# Nanobody designs against a Clostridium grantii sigma factor

The target was a sigma-70 family RNA polymerase sigma factor from Clostridium grantii DSM 8605.

Target sequence: MKDLIIKAKEGDSIATETIISKYMPLILSEASKYHIPGYEFDDLVQHSILSIIKAINLYNINSNSFSSFLATTVKRSNINLLKSKIKHNREIQDSTNINNVEGNYPFTVEDQYIAYEIVEKLSEGINELSCLERMLIIEFYINRRPLKVIAMENSINYQKAYEIKKSALNKLKKQIEVVYIDKV

Starting nanobody, numbered sequentially: QVQLVESGGGLVQAGGSLRLACIASGRTFSIFTMAWFRQAPGKEREFVAAIRWRSGRTYYGESVKGRFTISRDNAKNTVYLQMNRLKPEDTAVYFCAADTGFSISVDNPEIYDFWGQGTQVTVSS

Predicted starting complex, target first:
């Protein structure tokens, strides 16, 4: 793991993609927890990927567990985005003062166990995707390739590629949401 | 921080059995997957078996499927590898590994954050 992080800090794209692939289930899990005005699930996933790439560069190789660092980073990224939208909406619709919700939102033991259950559900959900659906998810989110390039290489219409990708991602989201229903 | 200590290696005749153990300590609540890998001299590290820490779901490399059994005792923070019908080609250093991340994959050694020192298994003809 340390060699992989060092390579990613040096700009190695394969190392970065390997890290994104390892933490994609966490990204999907955390993004599924939020409904943020103006952001679709796809937008939250992409935002979290960018947050992880930035966090790789900031991570001190000799500090806390890398997994804990990334899990906290993804969680904080989504919460901060939600806080920004809640404050904005209150300024538009409600003129009462809003205290900033200040807080450390740690990735708890409970969060860890829920995430592990979600990872196992995603493993099942990924196996239920078609080869085309799975390829689009991997190439776009993990390998960070432009959708137009992916569509052209596979001889499919851009709008159809977009619809398939979005539908595939929503299938995975539905698998995740089952975990939260069962936990209540 | 997770620490892993293997035991149970040794010399055994072909057709025999051996049981490896791996004791985890430290932040063991953060373990998602425990795995065994092996490395023969001059060869790359090979996936042997893995177990999901909480669900108990198991995975096996093709060369050991049906002969090896991975199991866990969460109360003792211990993972076992029962190796039956051992062959000379099973001779290697066996490593215990832990993933404290969220990887769906089990057979890529790069995903594992913590490793034991390894235990030697030698199978004589």
């Amino acid at each position: 793991m340390k060699d992989l992080i060092i390579k990613a800090k040096e700009g190695d794209s394969i190392a970065t993609e390997t890290i994104i692939s390892k933490y994609m289930p966490l990204i999907l899990s955390e993004a599924s927890k939020y409904h943020i005005p103006g952001y679709e699930f796809d937008d939250l996933v992409q935002h979290s990927i960018l947050s992880i790439i930035k966090a790789i560069n900031l991570y001190n190789i000799n500090s806390n567990s890398f997994s804990s660092f990334l899990a906290t980073t993804v969680k904080r990224s989504n919460i901060n985005l939600l806080k920004s939208k809640i404050k904005h909406n209150r300024e538009i619709q409600d003129s009462t003062n809003i205290n900033n919700v200040e807080g450390n939102y740690p990735f708890t033991v409970e969060d860890q166990y829920i995430a592990y259950e979600i990872v196992e559900k995603l493993s099942e959900g990924i196996n239920e995707l078609s080869c085309l659906e799975r390829m689009l998810i991997i190439e776009f989110y993990i390998n960070r390739r432009p959708l137009k390039v992916i569509a052209m290489e596979n001889s499919i219409n851009y709008q159809k590629a977009y619809e398939i990708k979005k539908s595939a991602l929503n299938k995975l989201k539905k698998q995740i949401e089952v975990v939260y229903i069962d936990k209540v | 921080q997770v620490q892993l200590v293997e035991s149970g290696g040794g010399l055994v005749q072909a057709g025999g059995s051996l049981r490896l153990a791996c004791i985890a300590s430290g932040r063991t609540f953060s373990i998602f997957t425990m795995a065994w890998f092996r490395q023969a001299p001059g060869k790359e590290r090979e996936f042997v078996a893995a177990i999901r820490w909480r669900s108990g779901r198991t995975y096996y490399g093709e060369s050991v499927k049906g002969r090896f059994t991975i199991s866990r005792d969460n109360a003792k923070n211990t993972v076992y590898l029962q190796m039956n019908r051992l062959k000379p080609e099973d001779t290697a250093v066996y490593f215990c590994a832990a993933d404290t991340g969220f990887s769906i994959s089990v057979d890529n050694p790069e995903i594992y954050d913590f490793w034991g020192q390894g235990t030697q298994v030698t199978v004589s003809s």

All structures and binding effects described here were predicted by computation, not measured in a laboratory.

## 1. Phe29→Tyr + Ile31→Leu + Tyr112→Ser

This variant, set against the starting template, was predicted to be a much weaker binder and was dropped. The nanobody's Phe29 had packed on target Val109, while Ile31 and Tyr112 only grazed target Tyr116 and Met1, respectively. No reliable binding arrangement emerged, and those modest contacts did not explain so large a loss.

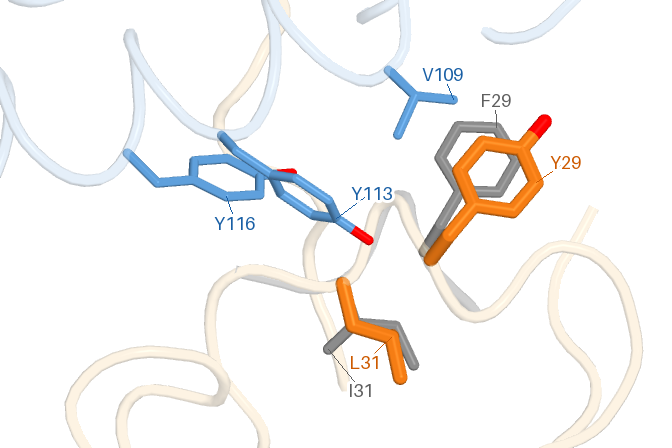
Phe29→Tyr and Ile31→Leu overlaid on the template's pose near target Val109, Tyr113 and Tyr116, with old side chains gray, new ones orange and target residues blue. Here and below, any dashes link polar atoms that lie close in one sampled model; some don't hold up in repeat predictions, and the text doesn't count them.

## 2. Ser30→Gly + Phe32→Gly + Phe102→Tyr

Carrying these mutations, the nanobody was predicted to bind far better, and it became the template.

In CDR3, Tyr102 kept phenylalanine's packing against target Tyr23, Leu26, Gln112, Ala115, Tyr116 and Val119. It traded Phe107 for Pro25 and added a hydrogen bond between its backbone and that of target Lys22. An aromatic ring suited this largely nonpolar patch.

In CDR1, Gly30 preserved the backbone hydrogen bond to target Tyr116. Gly32 merely brushed Tyr116, giving up phenylalanine's packing there and on Val119 and Glu120. The nanobody's Arg52 also gained a hydrogen bond to target Ser123. Removing bulk may have let the loops settle better, but no mutation could be credited alone.

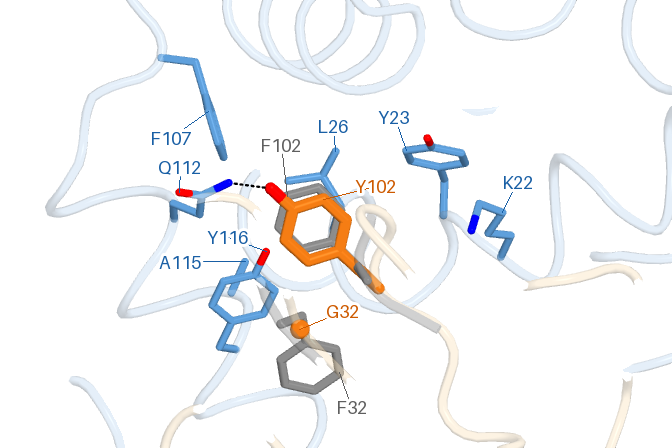
Phe102→Tyr and Phe32→Gly with target Lys22, Tyr23, Leu26, Phe107, Gln112, Ala115 and Tyr116.

## 3. Gly32→Thr + Arg52→His

When this pair was introduced into the template, predicted binding declined sharply, so it was discarded. In CDR2, Arg52 had lain against target Glu120, forming a salt bridge with it and a hydrogen bond to Ser123. Histidine, shorter and mostly neutral, probably could not do the same. Threonine also added bulk near target Tyr116. The modelled complex was too uncertain to separate these effects.

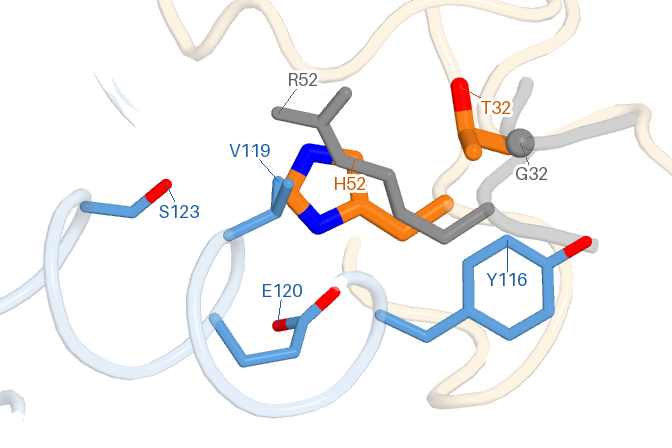
Arg52→His and Gly32→Thr with target Tyr116, Val119, Glu120 and Ser123.

## 4. Gly30→Lys + Tyr102→Lys

The double lysine variant was predicted to be a far weaker binder than the template, which stayed. It had no dependable pose. Replacing the nanobody's Tyr102 removed the ring lying against target Leu26, Ala115 and Val119, and a charge would likely be costly to bury there. Lys30 may also have crowded the backbone hydrogen bond to target Tyr116.

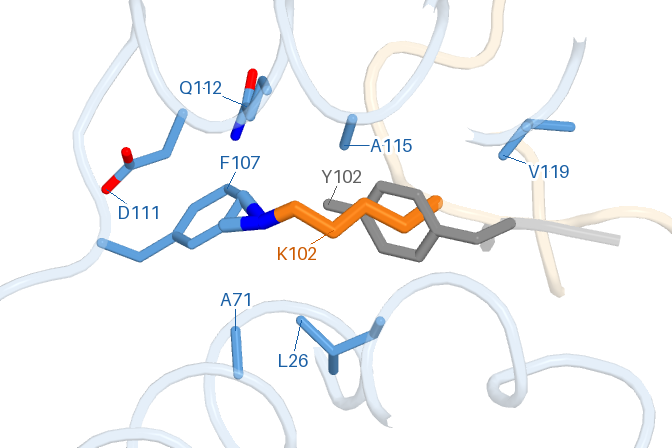
Tyr102→Lys with target Leu26, Phe107, Gln112, Ala115 and Val119.

## 5. Gly30→Ala + Arg54→His + Ser103→Val

With these mutations, the nanobody was expected to bind much worse than the template and was set aside. Ala30 kept the backbone bond to target Tyr116, and His54 packed on both Tyr113 and Tyr116, where arginine had packed on Tyr113.

However, Val103 only packed against target Lys22, losing serine's backbone hydrogen bond. The nanobody's Arg52 lost its bond to target Ser123, and Arg57 gained a salt bridge with Glu120. The interface seemed to have shifted, with the added packing insufficient to compensate.

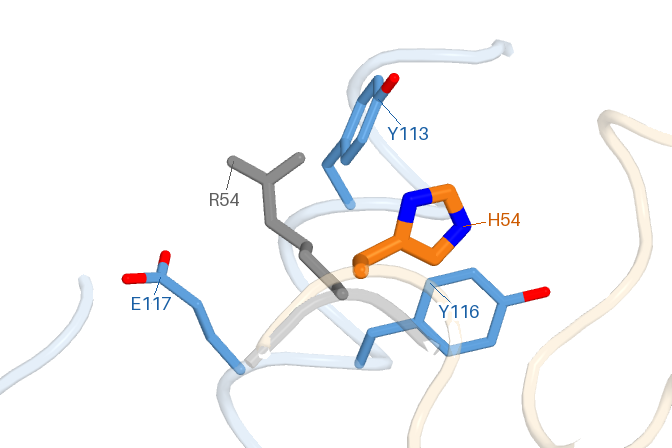
Arg54→His with target Tyr113, Tyr116 and Glu117.

## 6. Arg54→His + Tyr102→Glu + Asp113→Ala

Once these entered the template, computed binding fell steeply, and none was kept. No convincing complex formed. The nanobody's Asp113 had packed on target Met1 and formed a salt bridge with Lys22, which alanine cannot make. Glu102 replaced the ring with a charge poorly suited to its nonpolar neighbors. Either seemed a likelier cause than His54, which had still packed on target Tyr113 in design 5.

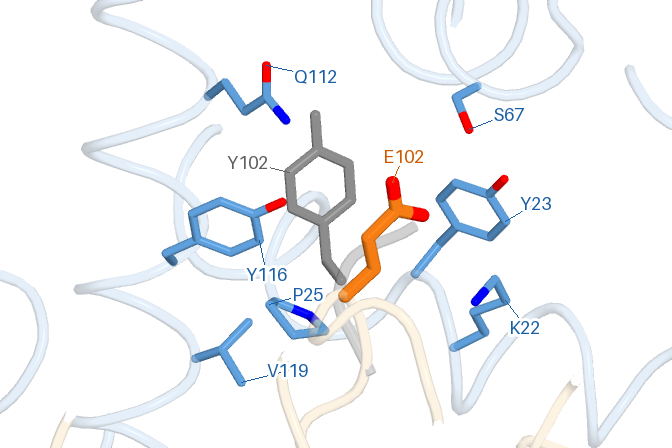
Tyr102→Glu with target Lys22, Tyr23, Pro25, Gln112, Tyr116 and Val119.

## 7. Phe29→Tyr + Arg52→His + Tyr102→Glu

Against the template, this variant was a much weaker predicted binder and was rejected. It could not be placed reliably on the target. The mutations altered the nanobody's Phe29 on target Val109 and Gln112, Arg52 on Glu120 and Ser123, and the extensively packed Tyr102. Each had appeared in an earlier unfavorable combination, so their separate costs remained unknown.

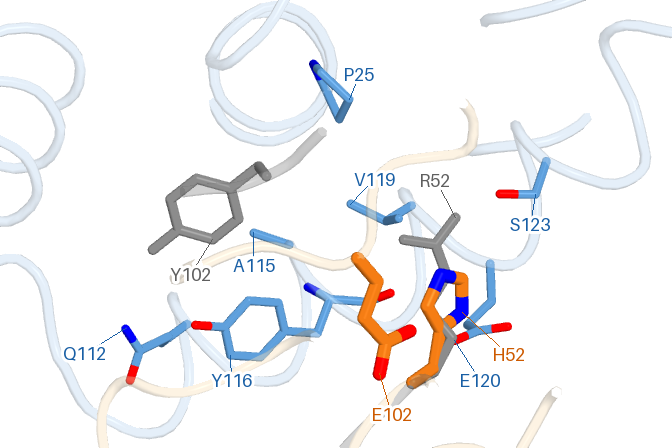
Tyr102→Glu and Arg52→His overlaid on the template's pose near target Pro25, Tyr116, Val119, Glu120 and Ser123.

## 8. Gly101→Ser + Tyr102→His

Carrying this pair, the nanobody bound far worse in the predictions, leaving the template unchanged. Its position on the target was unresolved. Histidine kept a ring at nanobody position 102, but a smaller, more polar one that might cover the patch poorly. Gly101 had lightly touched target Lys22, Tyr23 and Tyr116, where even serine might lack room.

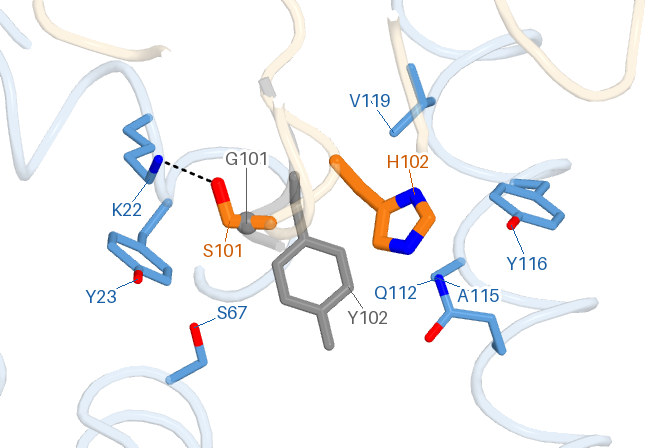
Tyr102→His and Gly101→Ser with target Lys22, Tyr23, Ser67, Tyr116 and Val119.

## 9. Tyr59→Phe + Ser103→His

When these were introduced, predicted binding dropped heavily, and the template was retained. No credible pose was found. The nanobody's Tyr59 had only skimmed target Ser123, whereas Ser103 shared a backbone hydrogen bond with Lys22. As with valine in design 5, a larger side chain may have hindered that close approach, though neither design isolated it.

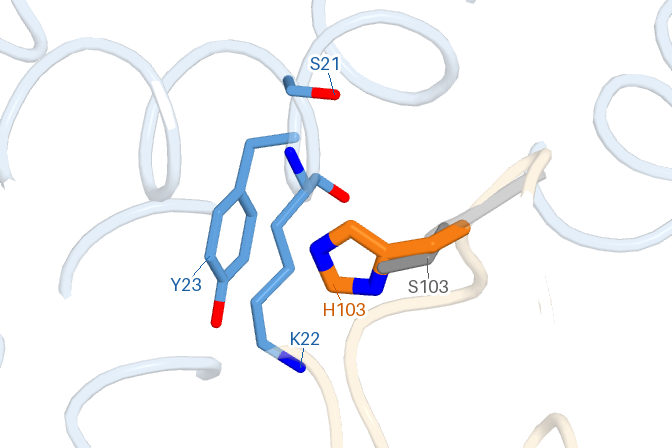
Ser103→His overlaid on the template's pose near target Ser21, Lys22 and Tyr23.

## 10. Phe29→Leu + Arg57→Asn

This variant was predicted to be a weaker binder than the template and was not kept. Leu29 lost phenylalanine's packing on target Val109 and Gln112 and just grazed Tyr116. Asn57 exchanged arginine's salt bridge with target Glu124 for a hydrogen bond to Glu120. The nanobody's Ser55 and Ser103 gained packing on target Glu120 and Lys22, respectively, apparently too little to replace a ring and a charge pair.

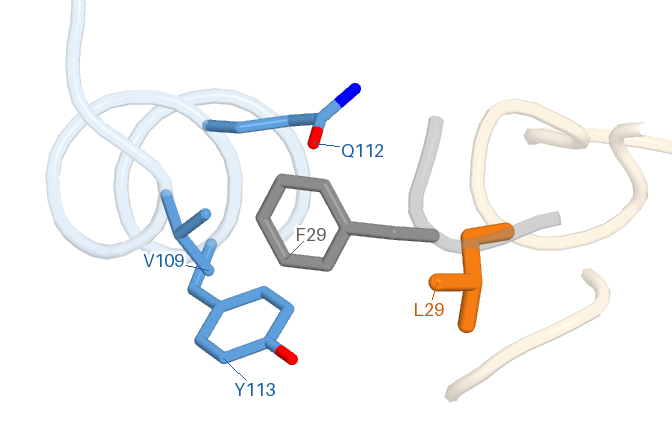
Phe29→Leu with target Val109, Gln112 and Tyr113.

## 11. Ile104→Val + Glu110→Asp

With these CDR3 mutations, the nanobody was predicted to bind better, and it became the new template. Val104 stayed packed on target Leu122 and Ser123 but lost isoleucine's contact with Pro25. Asp110 lightly touched target Leu4 as well as Thr18, which glutamate had already brushed. Each mutation removed one carbon while preserving the side chain's character. A snugger fit was possible, but the contacts did not clearly explain the gain.

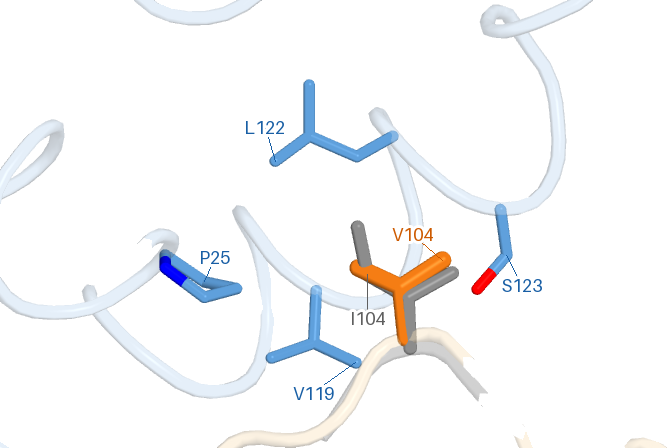
Ile104→Val with target Pro25, Val119, Leu122 and Ser123.

## 12. Arg52→Tyr + Tyr102→Asp

When this pair entered the new template, expected binding declined greatly, and both mutations were dropped. The model gave no trustworthy arrangement. Tyr52 removed the nanobody's positive charge beside target Glu120. Asp102 put a short, charged group where the ring had spanned target Pro25, Ala115 and Val119, probably the same mismatch as with glutamate.

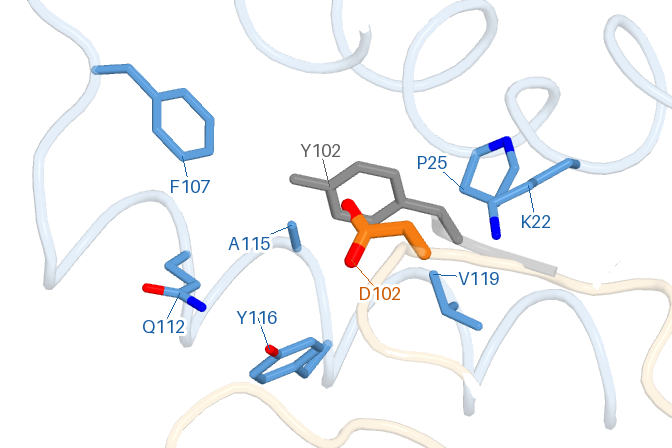
Tyr102→Asp with target Lys22, Pro25, Ala115, Tyr116 and Val119.

## 13. Gly30→Val + Tyr59→Leu + Asp113→Leu

This variant, compared with the template, was a far weaker computed binder and was discarded. It lacked a well-defined pose. Leu113 could not form the salt bridge with target Lys22, while Leu59 altered only a light contact with Ser123. Serine, glycine and alanine at nanobody position 30 had all allowed the backbone bond to target Tyr116, but branched valine may have been too bulky.

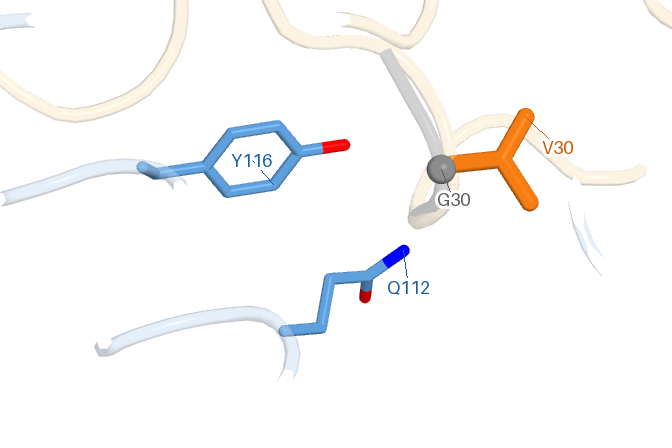
Gly30→Val overlaid on the template's pose near target Gln112 and Tyr116.

## 14. Phe29→Pro + Tyr59→Lys + Tyr102→Arg

Bearing these mutations, the nanobody was modelled as binding much worse, so the template stood. No reliable complex was obtained. In this template, Phe29 and Tyr59 only brushed target Gln112 and Ser123, respectively, although proline could have distorted CDR1. Arg102 was the more obvious suspect, since charges of either sign at that nanobody position had already accompanied large predicted losses.

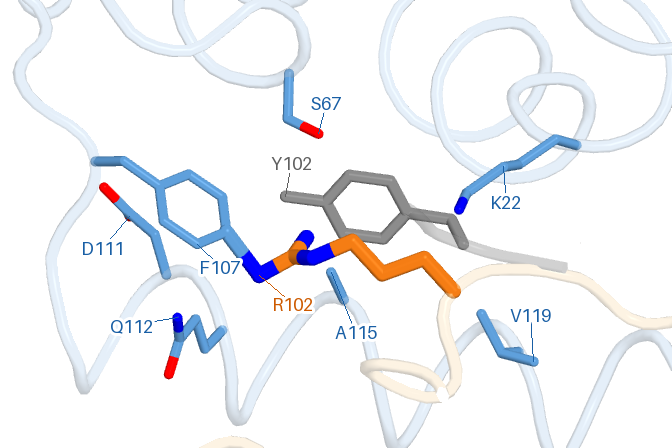
Tyr102→Arg with target Lys22, Phe107, Gln112, Ala115 and Val119.

## 15. Arg52→Phe + Tyr59→Ile + Ser103→Val

With these added to the template, predicted binding deteriorated sharply, and none was carried forward. The pose was uncertain. Phe52 had neither a charge to complement target Glu120 nor a side-chain donor for Ser123, which Tyr59 had also grazed. Val103 repeated a mutation from design 5, where the backbone bond to target Lys22 had disappeared.

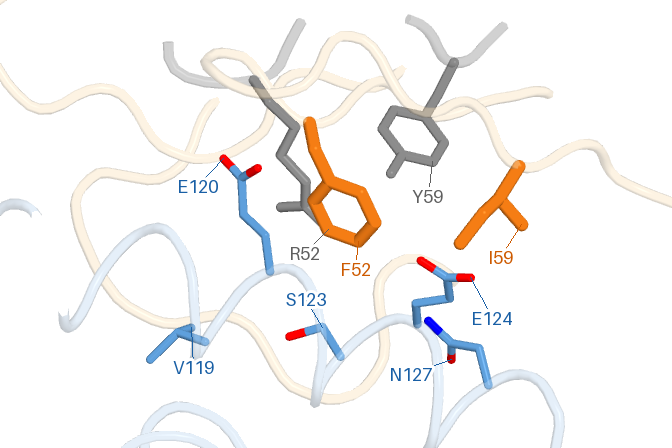
Arg52→Phe and Tyr59→Ile with target Val119, Glu120, Ser123 and Glu124.

## 16. Gly101→Ala + Ile111→Gly

Relative to the template, this variant was predicted to be a much weaker binder and was rejected. It had no convincing placement. The nanobody's Ile111 had both packed on target Lys22 and hydrogen-bonded to it through the backbone. Glycine removed the packing side chain and may have loosened CDR3. Ala101 added a methyl close to target Lys22, Tyr23, Ser67 and Tyr116, possibly crowding them.

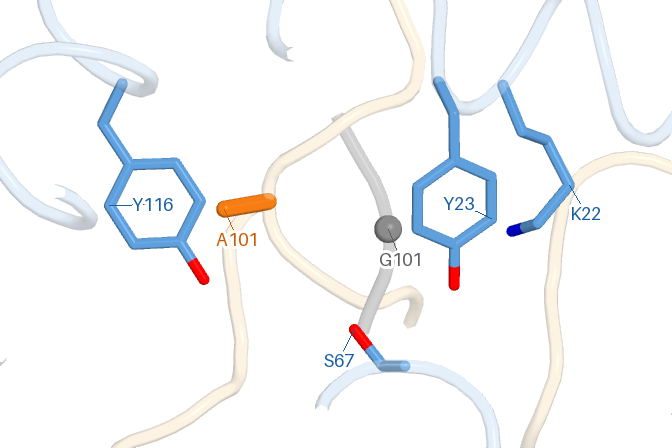
Gly101→Ala overlaid on the template's pose near target Lys22, Tyr23, Ser67 and Tyr116.

## 17. Ser55→His + Tyr59→Ser + Asp113→Lys

Carrying this set, the nanobody was expected to bind far worse than the template, which remained. It adopted a different pose. His55 hydrogen-bonded to target Glu139, whereas serine had bonded to Glu120. Ser59 left target Ser123, bonding to Asp12 and packing on Ile14. Lys113 made no consistent contact. Reversing that nanobody charge plausibly repelled target Lys22 and helped displace the binder.

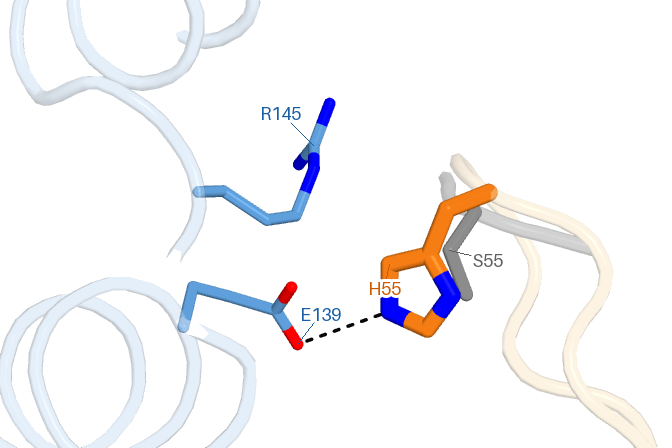
Ser55→His with target Glu139 and Arg145, the template overlaid on the variant's pose.

## 18. Arg52→Lys + Arg57→Phe + Asp113→Gln

When these were introduced into the template, computed binding declined steeply, and they were discarded. No dependable pose emerged. Phe57 and Gln113 lacked the charges needed for salt bridges with target Glu124 and Lys22, respectively. Lys52 kept its charge but might not reproduce arginine's reach to both target Glu120 and Ser123, a question this combination could not settle.

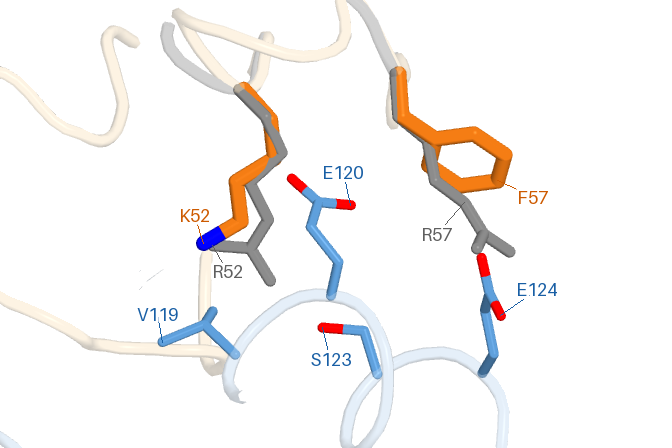
Arg52→Lys and Arg57→Phe overlaid on the template's pose near target Val119, Glu120, Ser123 and Glu124.

## The best design and what the target wanted

Design 11 was best overall, carrying Ser30→Gly + Phe32→Gly + Phe102→Tyr + Ile104→Val + Glu110→Asp. It was predicted to bind far better than the starting nanobody, with moderate confidence in the modelled interface.

Final sequence: QVQLVESGGGLVQAGGSLRLACIASGRTFGIGTMAWFRQAPGKEREFVAAIRWRSGRTYYGESVKGRFTISRDNAKNTVYLQMNRLKPEDTAVYFCAADTGYSVSVDNPDIYDFWGQGTQVTVSS

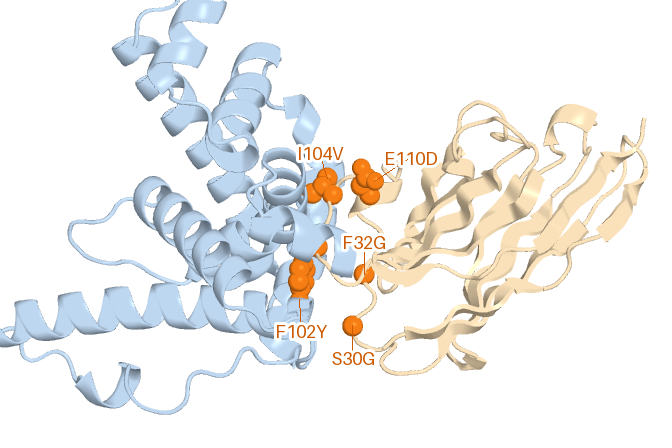
The final complex, with the target pale blue, the nanobody pale orange and side chains that differ from the start as orange spheres.

Because mutations always came in groups, the preferences at individual positions were inferences. In CDR3, the predictions favored a large aromatic residue at 102, with tyrosine covering the target patch around Tyr23, Pro25, Leu26, Ala115, Tyr116 and Val119. They favored small neighbors, Gly101 and Ser103, and a compact nonpolar Val104 against target Leu122 and Ser123. Target Lys22 was a hub, forming salt bridges with the nanobody's Asp99 and Asp113, backbone bonds with Tyr102, Ser103 and Ile111, and packing against Ile111.

In CDR2, the predictions favored arginines at 52 and 57 facing target Glu120, Ser123 and Glu124, with Ser55 hydrogen-bonding to Glu120 and Arg54 packing on Tyr113 and Tyr116. In CDR1, they favored glycines at 30 and 32 near target Tyr116, while retaining Phe29.

The predictions argued against a charge or histidine at nanobody position 102, added bulk at 30, 32, 101 or 103, and replacement of Arg52, Arg57, Ile111 or Asp113. Every design that replaced the nanobody's Tyr59 also fared much worse in the predictions, so even that lightly touching residue was safer left alone.